User: Which surface of the target, a SpoVT-AbrB domain-containing protein from Hyphomicrobiales, does this minibinder cover?
Target: MKTGRPPSWNPVAALGHDVWTDVVPLASKGRIVVPVSVRSRLPWLANQEGGLLGIVETGRFAELLPWEPHGRQAMDAVRRAIDTADATERGELALAAMDRYLRLTSDGAGRTLLPGALVSHLDAEASSCVRVVMRDARLWLWSERQWQAERARRVAWLAEREALP
Starting binder: SKSKAGYYLFLFHLKRYMDYSPSEKEAVAKELRSMFERHVPKLPHYEEVKKLFEEILDGKFKGGKSLKKAFEKIEKLLLS

Predicted starting complex, target first:
Amino acid sequence: MKTGRPPSWNPVAALGHDVWTDVVPLASKGRIVVPVSVRSRLPWLANQEGGLLGIVETGRFAELLPWEPHGRQAMDAVRRAIDTADATERGELALAAMDRYLRLTSDGAGRTLLPGALVSHLDAEASSCVRVVMRDARLWLWSERQWQAERARRVAWLAEREALP
Amino acid sequence: SKSKAGYYLFLFHLKRYMDYSPSEKEAVAKELRSMFERHVPKLPHYEEVKKLFEEILDGKFKGGKSLKKAFEKIEKLLLS
Repeated sequence: MKTGRPPSWNPVAALGHDVWTDVVPLASKGRIVVPVSVRSRLPWLANQEGGLLGIVETGRFAELLPWEPHGRQAMDAVRRAIDTADATERGELALAAMDRYLRLTSDGAGRTLLPGALVSHLDAEASSCVRVVMRDARLWLWSERQWQAERARRVAWLAEREALP
Repeated sequence: SKSKAGYYLFLFHLKRYMDYSPSEKEAVAKELRSMFERHVPKLPHYEEVKKLFEEILDGKFKGGKSLKKAFEKIEKLLLS
């Protein structure tokens, strides 16, 4: 059994940036706990009386943002897009928006309930976990399977560049 | 003037895209192009907006300042 994780890395190319990633288990009913190492570095996460905006992306990840102002801004953008869309497209646009812009809650202990649409998007029931990524005061949730695939691609990409200097 | 209101989804997501890692950018680029086609009608400045957008996607703007200026120009052209 692993006895510990290495601390967060701050590579030379990322000096002045705060980067952290690890997996967290998916508990029953879609709950995760955002680790204290992340919560202590994201002050906006502790103060979220309005909740969180979750933006679902096609790359099997989602960004989590404070609802104020980002959730309000996203909903305003959705409303304007629907209002200006051709009448034949409005229903599909509304359904797509419902699946893409999610409202979440999180408490002071980091317990965060993921909506079913997000759990499904992250394939998190199958893996029983979620990859948490923090970078430059921003927070993402990834499918662990997709994260590992992208990690492998990044390693191969970097090795190829070093081979062709 | 009022026909430009549909650009807000595109601008919202382009702003998010600019701060993504290379892997994140690659994963979402196709959908961002689809959003451009869906929400950015062919108006005056369309070709200028499209050129700037494609330059952002191609990584032409190496500094954060130049990238931010490119986004602000797109925003100004679409929301003027």

Reply: Its first two helices lie across the target's strands, which carry I55, F61, Y101, W140 and W142, and reach the target's helix bearing A74, A77 and R80. Target arginines, including R100, R135 and R138, dot this surface. Every structure and binding effect here is computed, not measured. The best design so far serves as the template for each variant.

User: Binder F12 packs against target I55 and A74, while binder Y20 hydrogen-bonds to target E57 and rests on F61 and W140. Is F12H/Y20H predicted to hurt or help?

Reply: It hurts badly in the prediction, and no reliable pose emerges. Smaller, more polar histidines probably cover these hydrophobic patches poorly, though either substitution could be responsible.

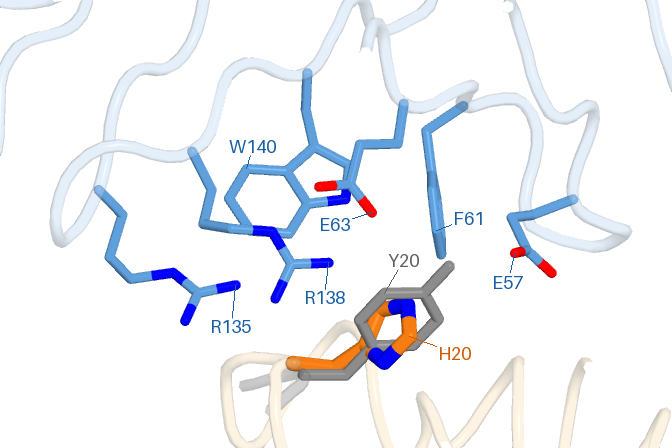
Y20H near target E57, F61 and W140, with the old side chain gray, the new one orange and target residues blue. Here and below, any dashes link polar atoms that lie close in one sampled model; only those that persist from model to model count as bonds in the text.

User: Binder R16 lies against target I55, near the like charge of R138. Would R16K compromise the hold?

Reply: Yes, the predicted hold weakens, and the binder's placement becomes uncertain. Lysine keeps the charge, so arginine's reach or flat, hydrogen-bonding tip may be what matters.

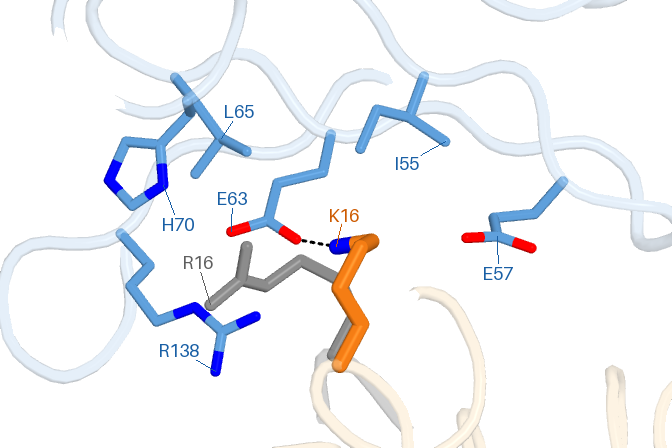
R16K with target I55, E57, E63 and R138.

User: Binder A5 grazes target R80, and binder E24 packs on target F61 and W142 while forming a salt bridge with R135. Does A5T/E24D leave binding intact?

Reply: Yes, predicted binding is essentially untouched, although the pose shifts. Binder T5 meets target A81 and hydrogen-bonds to T84 and A85. Binder D24 keeps the salt bridge without the aromatic packing, and binder D19 and Y20 lose polar contacts. Gains and losses may cancel, and the template stays.

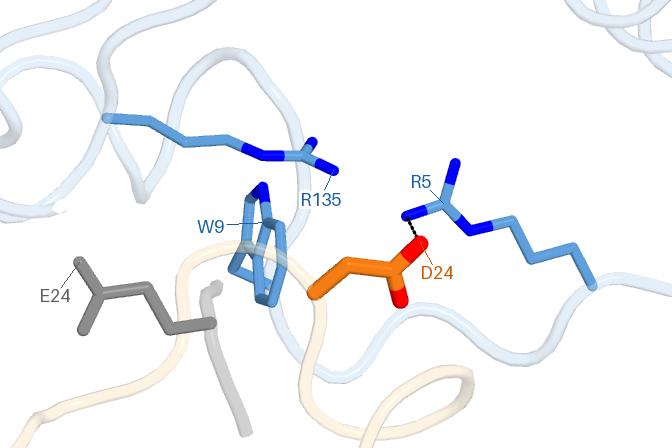
E24D with target R5, W9 and R135, the old binder laid onto the new pose.

User: True or false: E24R, replacing that same partner of target R135, strengthens binding.

Reply: False; predicted binding gets weaker, with no dependable pose. A positive side chain would plausibly be repelled by target R135.

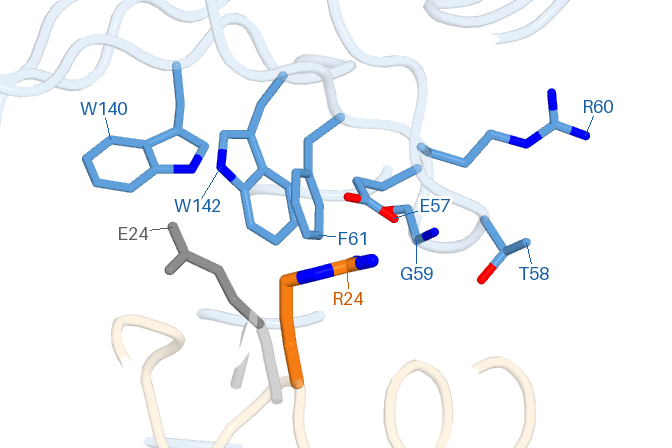
E24R on the earlier pose, near target F61, W140 and W142.

User: Binder A27 makes a backbone hydrogen bond to target T58. Does A27V bind less or more avidly than the template?

Reply: Less avidly, by prediction, and its docking is unclear. Valine branches right beside the backbone, which may crowd this spot or strain the binder's helix.

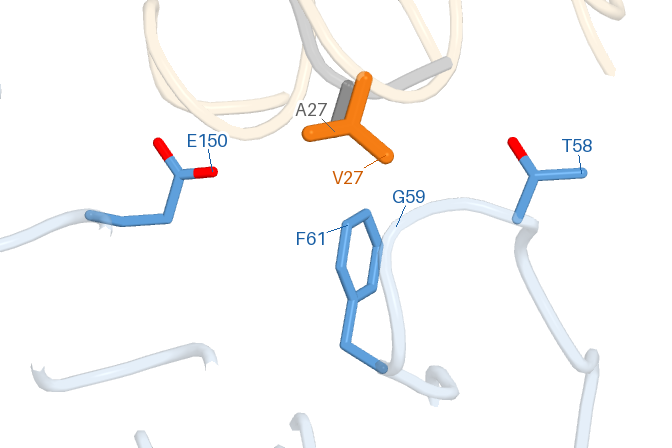
A27V on the earlier pose, near target T58, G59 and F61.

User: Binder Y8 leans on target R80. Is Y8E likely to strengthen binding?

Reply: Yes, likely. Binder E8 forms a salt bridge with target R80, and opposite charges apparently serve better here than a ring against the arginine. Y8E joins the template.

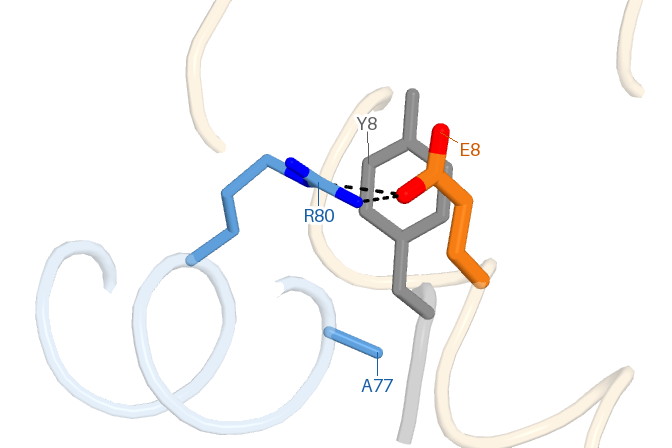
Y8E with target A77 and R80.

User: Next to that bridge, binder L9 nestles against target A77, V78 and Y101. Does E8W/L9M hurt or help?

Reply: It hurts predicted binding severely, leaving no credible pose. Tryptophan cannot form the salt bridge, and flexible methionine may fit less snugly than leucine, but their effects cannot be separated.

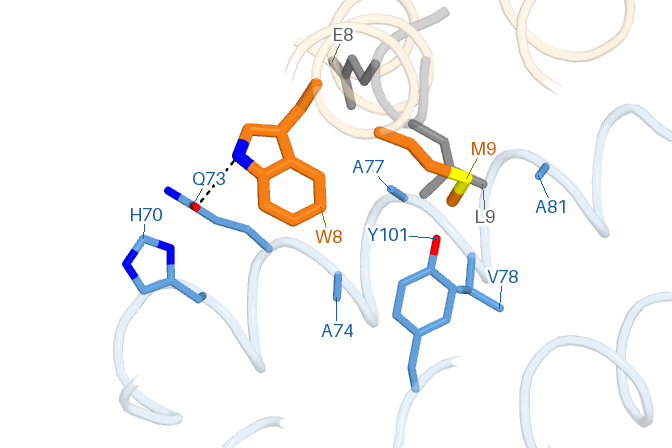
E8W/L9M with target A74, A77, V78 and Y101.

User: Would E8Y/A27E, at the binder's contacts with target R80 and T58, compromise the hold?

Reply: Yes, it likely does, and the pose is unresolved. Restoring tyrosine undoes the earlier gain, which could suffice as an explanation. Binder E27 might also be repelled by target E150.

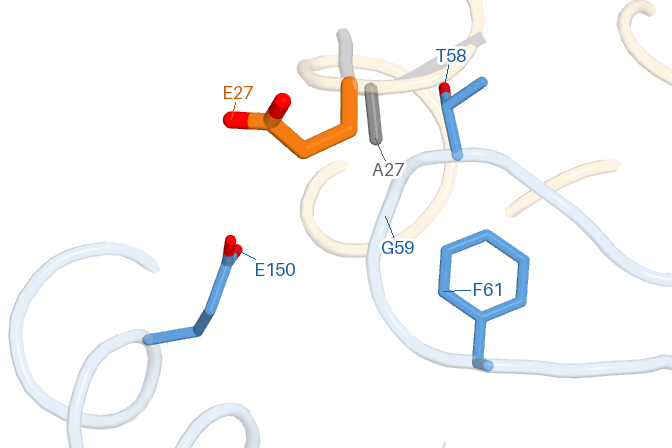
A27E with target T58, F61 and E150.

User: Binder E24 still touches target F61, W142 and R135. Does E24L leave binding intact?

Reply: No, it greatly impairs predicted binding, and no convincing complex forms. Despite the aromatic neighbors, a purely hydrophobic side chain may sit poorly beside the charge of target R135.

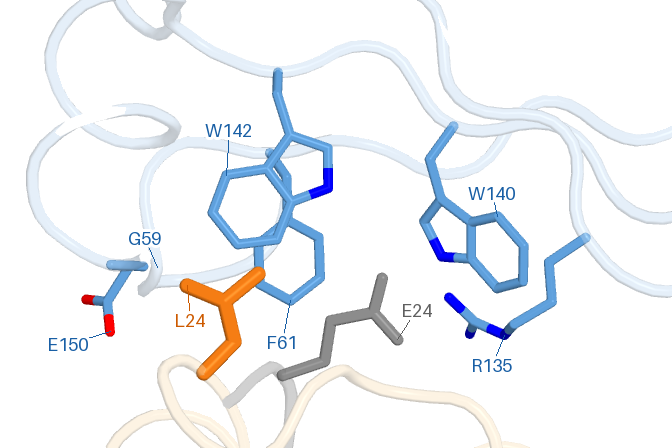
E24L on the earlier pose, near target F61, R135 and W142.

User: Binder D19 has a backbone hydrogen bond with target R135 and a salt bridge with R138. True or false: D19G/E24I, which also replaces the glutamate beside target F61, strengthens binding.

Reply: False; predicted binding gets far weaker, without a trustworthy pose. Isoleucine may share leucine's problem, while glycine removes another acid and can loosen the binder's helix.

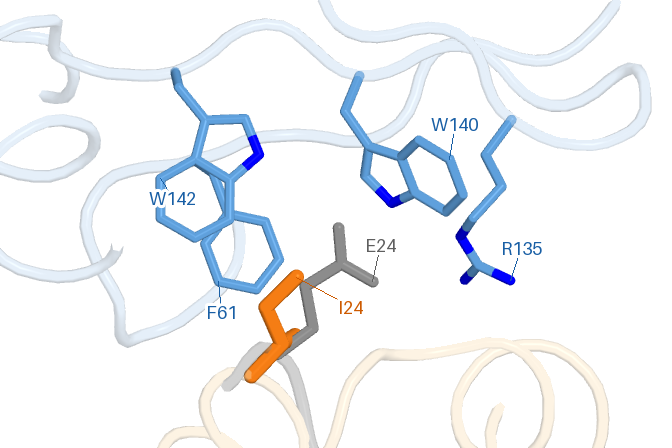
E24I with target F61, R135, W140 and W142.

User: Binder S3 has no lasting contact, while binder E24 has its salt bridge and aromatic packing. Does S3N/E24Q bind less or more avidly?

Reply: Far more avidly, in the prediction, and both substitutions enter the template. Binder N3 only brushes target T84. Binder Q24 keeps the packing on target F61 and W142 without the bridge to R135. Position 24 thus seems to need polarity without positive charge, rather than an acid specifically. Q24 is the likelier contributor, but it is not isolated, and the contacts do not explain so large a gain.

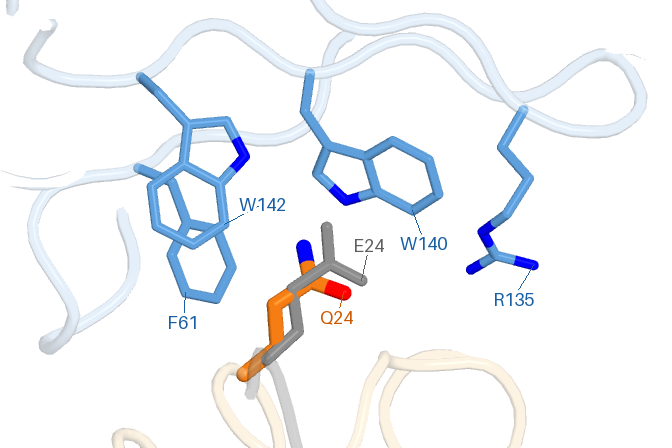
E24Q with target F61, R135, W140 and W142.

User: Binder E26 pairs with target R153, and binder A27 still bonds to target T58 through the backbone. Is E26R/A27L likely to strengthen binding?

Reply: Yes, likely, and the pair is carried forward. Binder R26 forms a salt bridge with target E150 and lies against R153 despite their like charges. Binder L27 keeps the backbone bond and adds packing on target G59, F61, W142 and E150, while binder Q24 now reaches target W140. Leucine branches farther out than valine, which may let it fill this space without crowding.

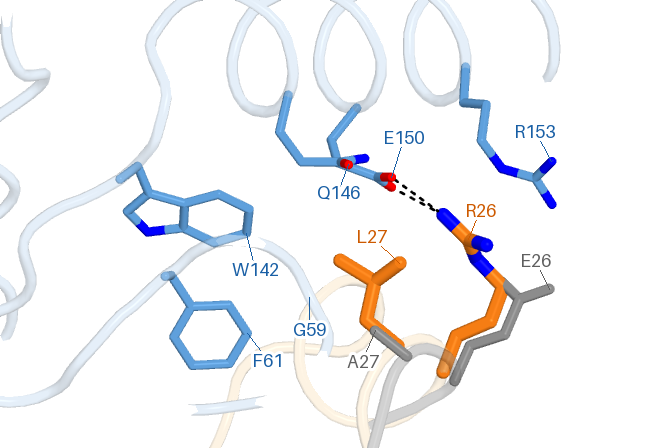
E26R/A27L with target F61, W142, E150 and R153.

User: Binder L9 sits against target A77, V78, A81 and Y101. Binder R16 now bridges to target E63, packs on L65 and has a backbone bond with R138. Does L9N/R16K hurt or help?

Reply: It hurts heavily in the prediction, and the binder finds no settled position. Lysine was already unfavorable alone, and asparagine probably adds to the loss by putting a polar group into a hydrophobic patch.

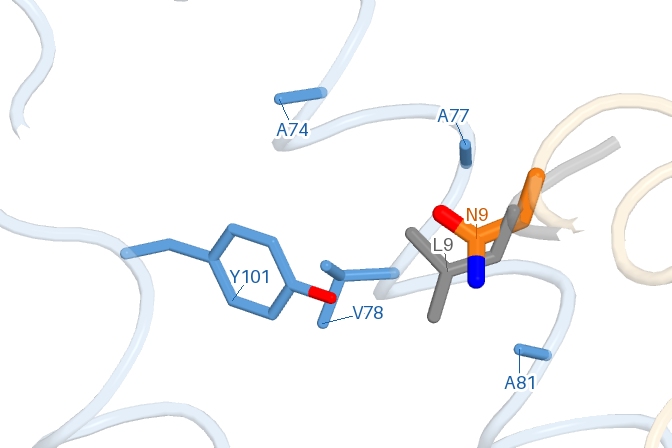
L9N on the earlier pose, near target A77, V78, A81 and Y101.

User: Binder K2 just skims target T84, and binder L52, in the third helix, makes no steady contact. Would K2I/L52I compromise the hold?

Reply: Unlikely; the hold probably stays the same. Neither isoleucine engages the target consistently. Elsewhere, binder R16 gains a salt bridge to target E57 as binder D19 loses its own to R138, perhaps an even trade. The template is unchanged.

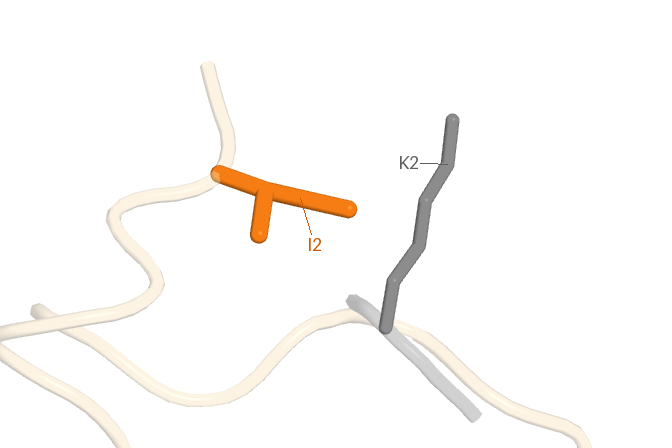
K2I, the old binder laid onto the new pose, with no target residue close enough to draw.

User: Binder A5 packs on target R80, and binder R26 contacts target E150 and R153. Does A5Q/R26Q leave binding intact?

Reply: Yes, predicted binding is essentially untouched, so the template stands. Binder Q5 still meets target R80, but binder Q26 loses touch with the target. This suggests that binder L27 matters more than R26, although new contacts from binder R16 and Y17 to target E57 could be compensating.

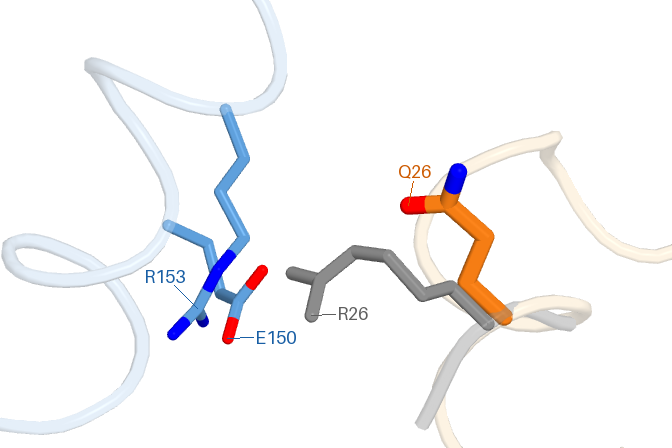
R26Q with target E150 and R153.

User: True or false: L52I alone, at that binder position with no steady contact, strengthens binding.

Reply: False; predicted binding is essentially unchanged, and the substitution is not kept. Binder I52 also stays clear of the target, so this conservative swap probably has little to affect.

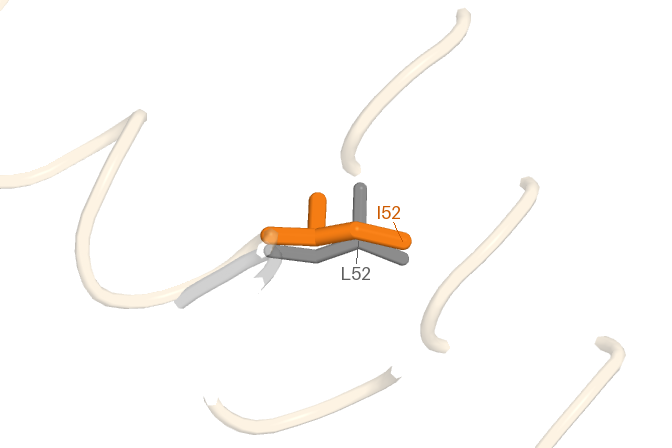
L52I, with no target residue close enough to draw.

User: Which design is best overall?

Reply: The one carrying S3N/Y8E/E24Q/E26R/A27L, predicted to bind far better than the start, with a confidently modelled interface.
Final binder: SKNKAGYELFLFHLKRYMDYSPSQKRLVAKELRSMFERHVPKLPHYEEVKKLFEEILDGKFKGGKSLKKAFEKIEKLLLS

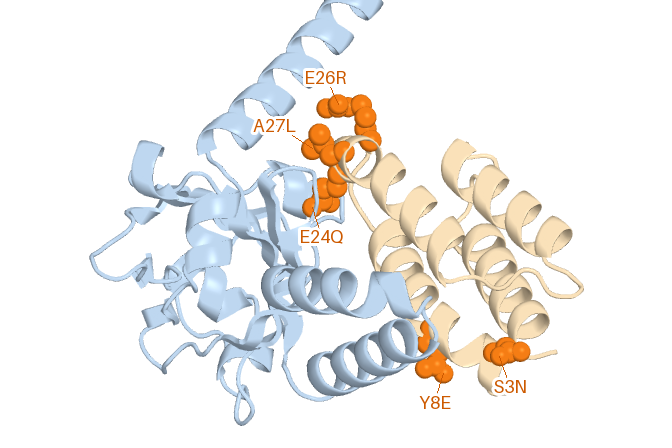
The whole final complex, with the target pale blue, the binder pale orange and side chains that differ from the start as orange spheres.

User: What does this target want from a binder?

Reply: Along the binder's first helix, the predictions favor glutamate at 8 facing target R80, and arginine rather than lysine at 16 near target E63. They also support keeping binder L9 and F12 on the target's hydrophobic patch, D19 beside target R138 and Y20 against target F61 and W140, though these are changed only in pairs. Binder H13 meets target Y101 and binder E31 pairs with target R100, both untested.

On the binder's second helix, they favor glutamine at 24 and leucine at 27 over target F61 and W142, each introduced alongside another substitution. Binder positions 2, 5, 26 and 52 appear more tolerant. The predictions argue against aromatic rings at 8, arginine or aliphatic side chains at 24, valine and possibly glutamate at 27, and smaller polar replacements at 9, 12 and 20.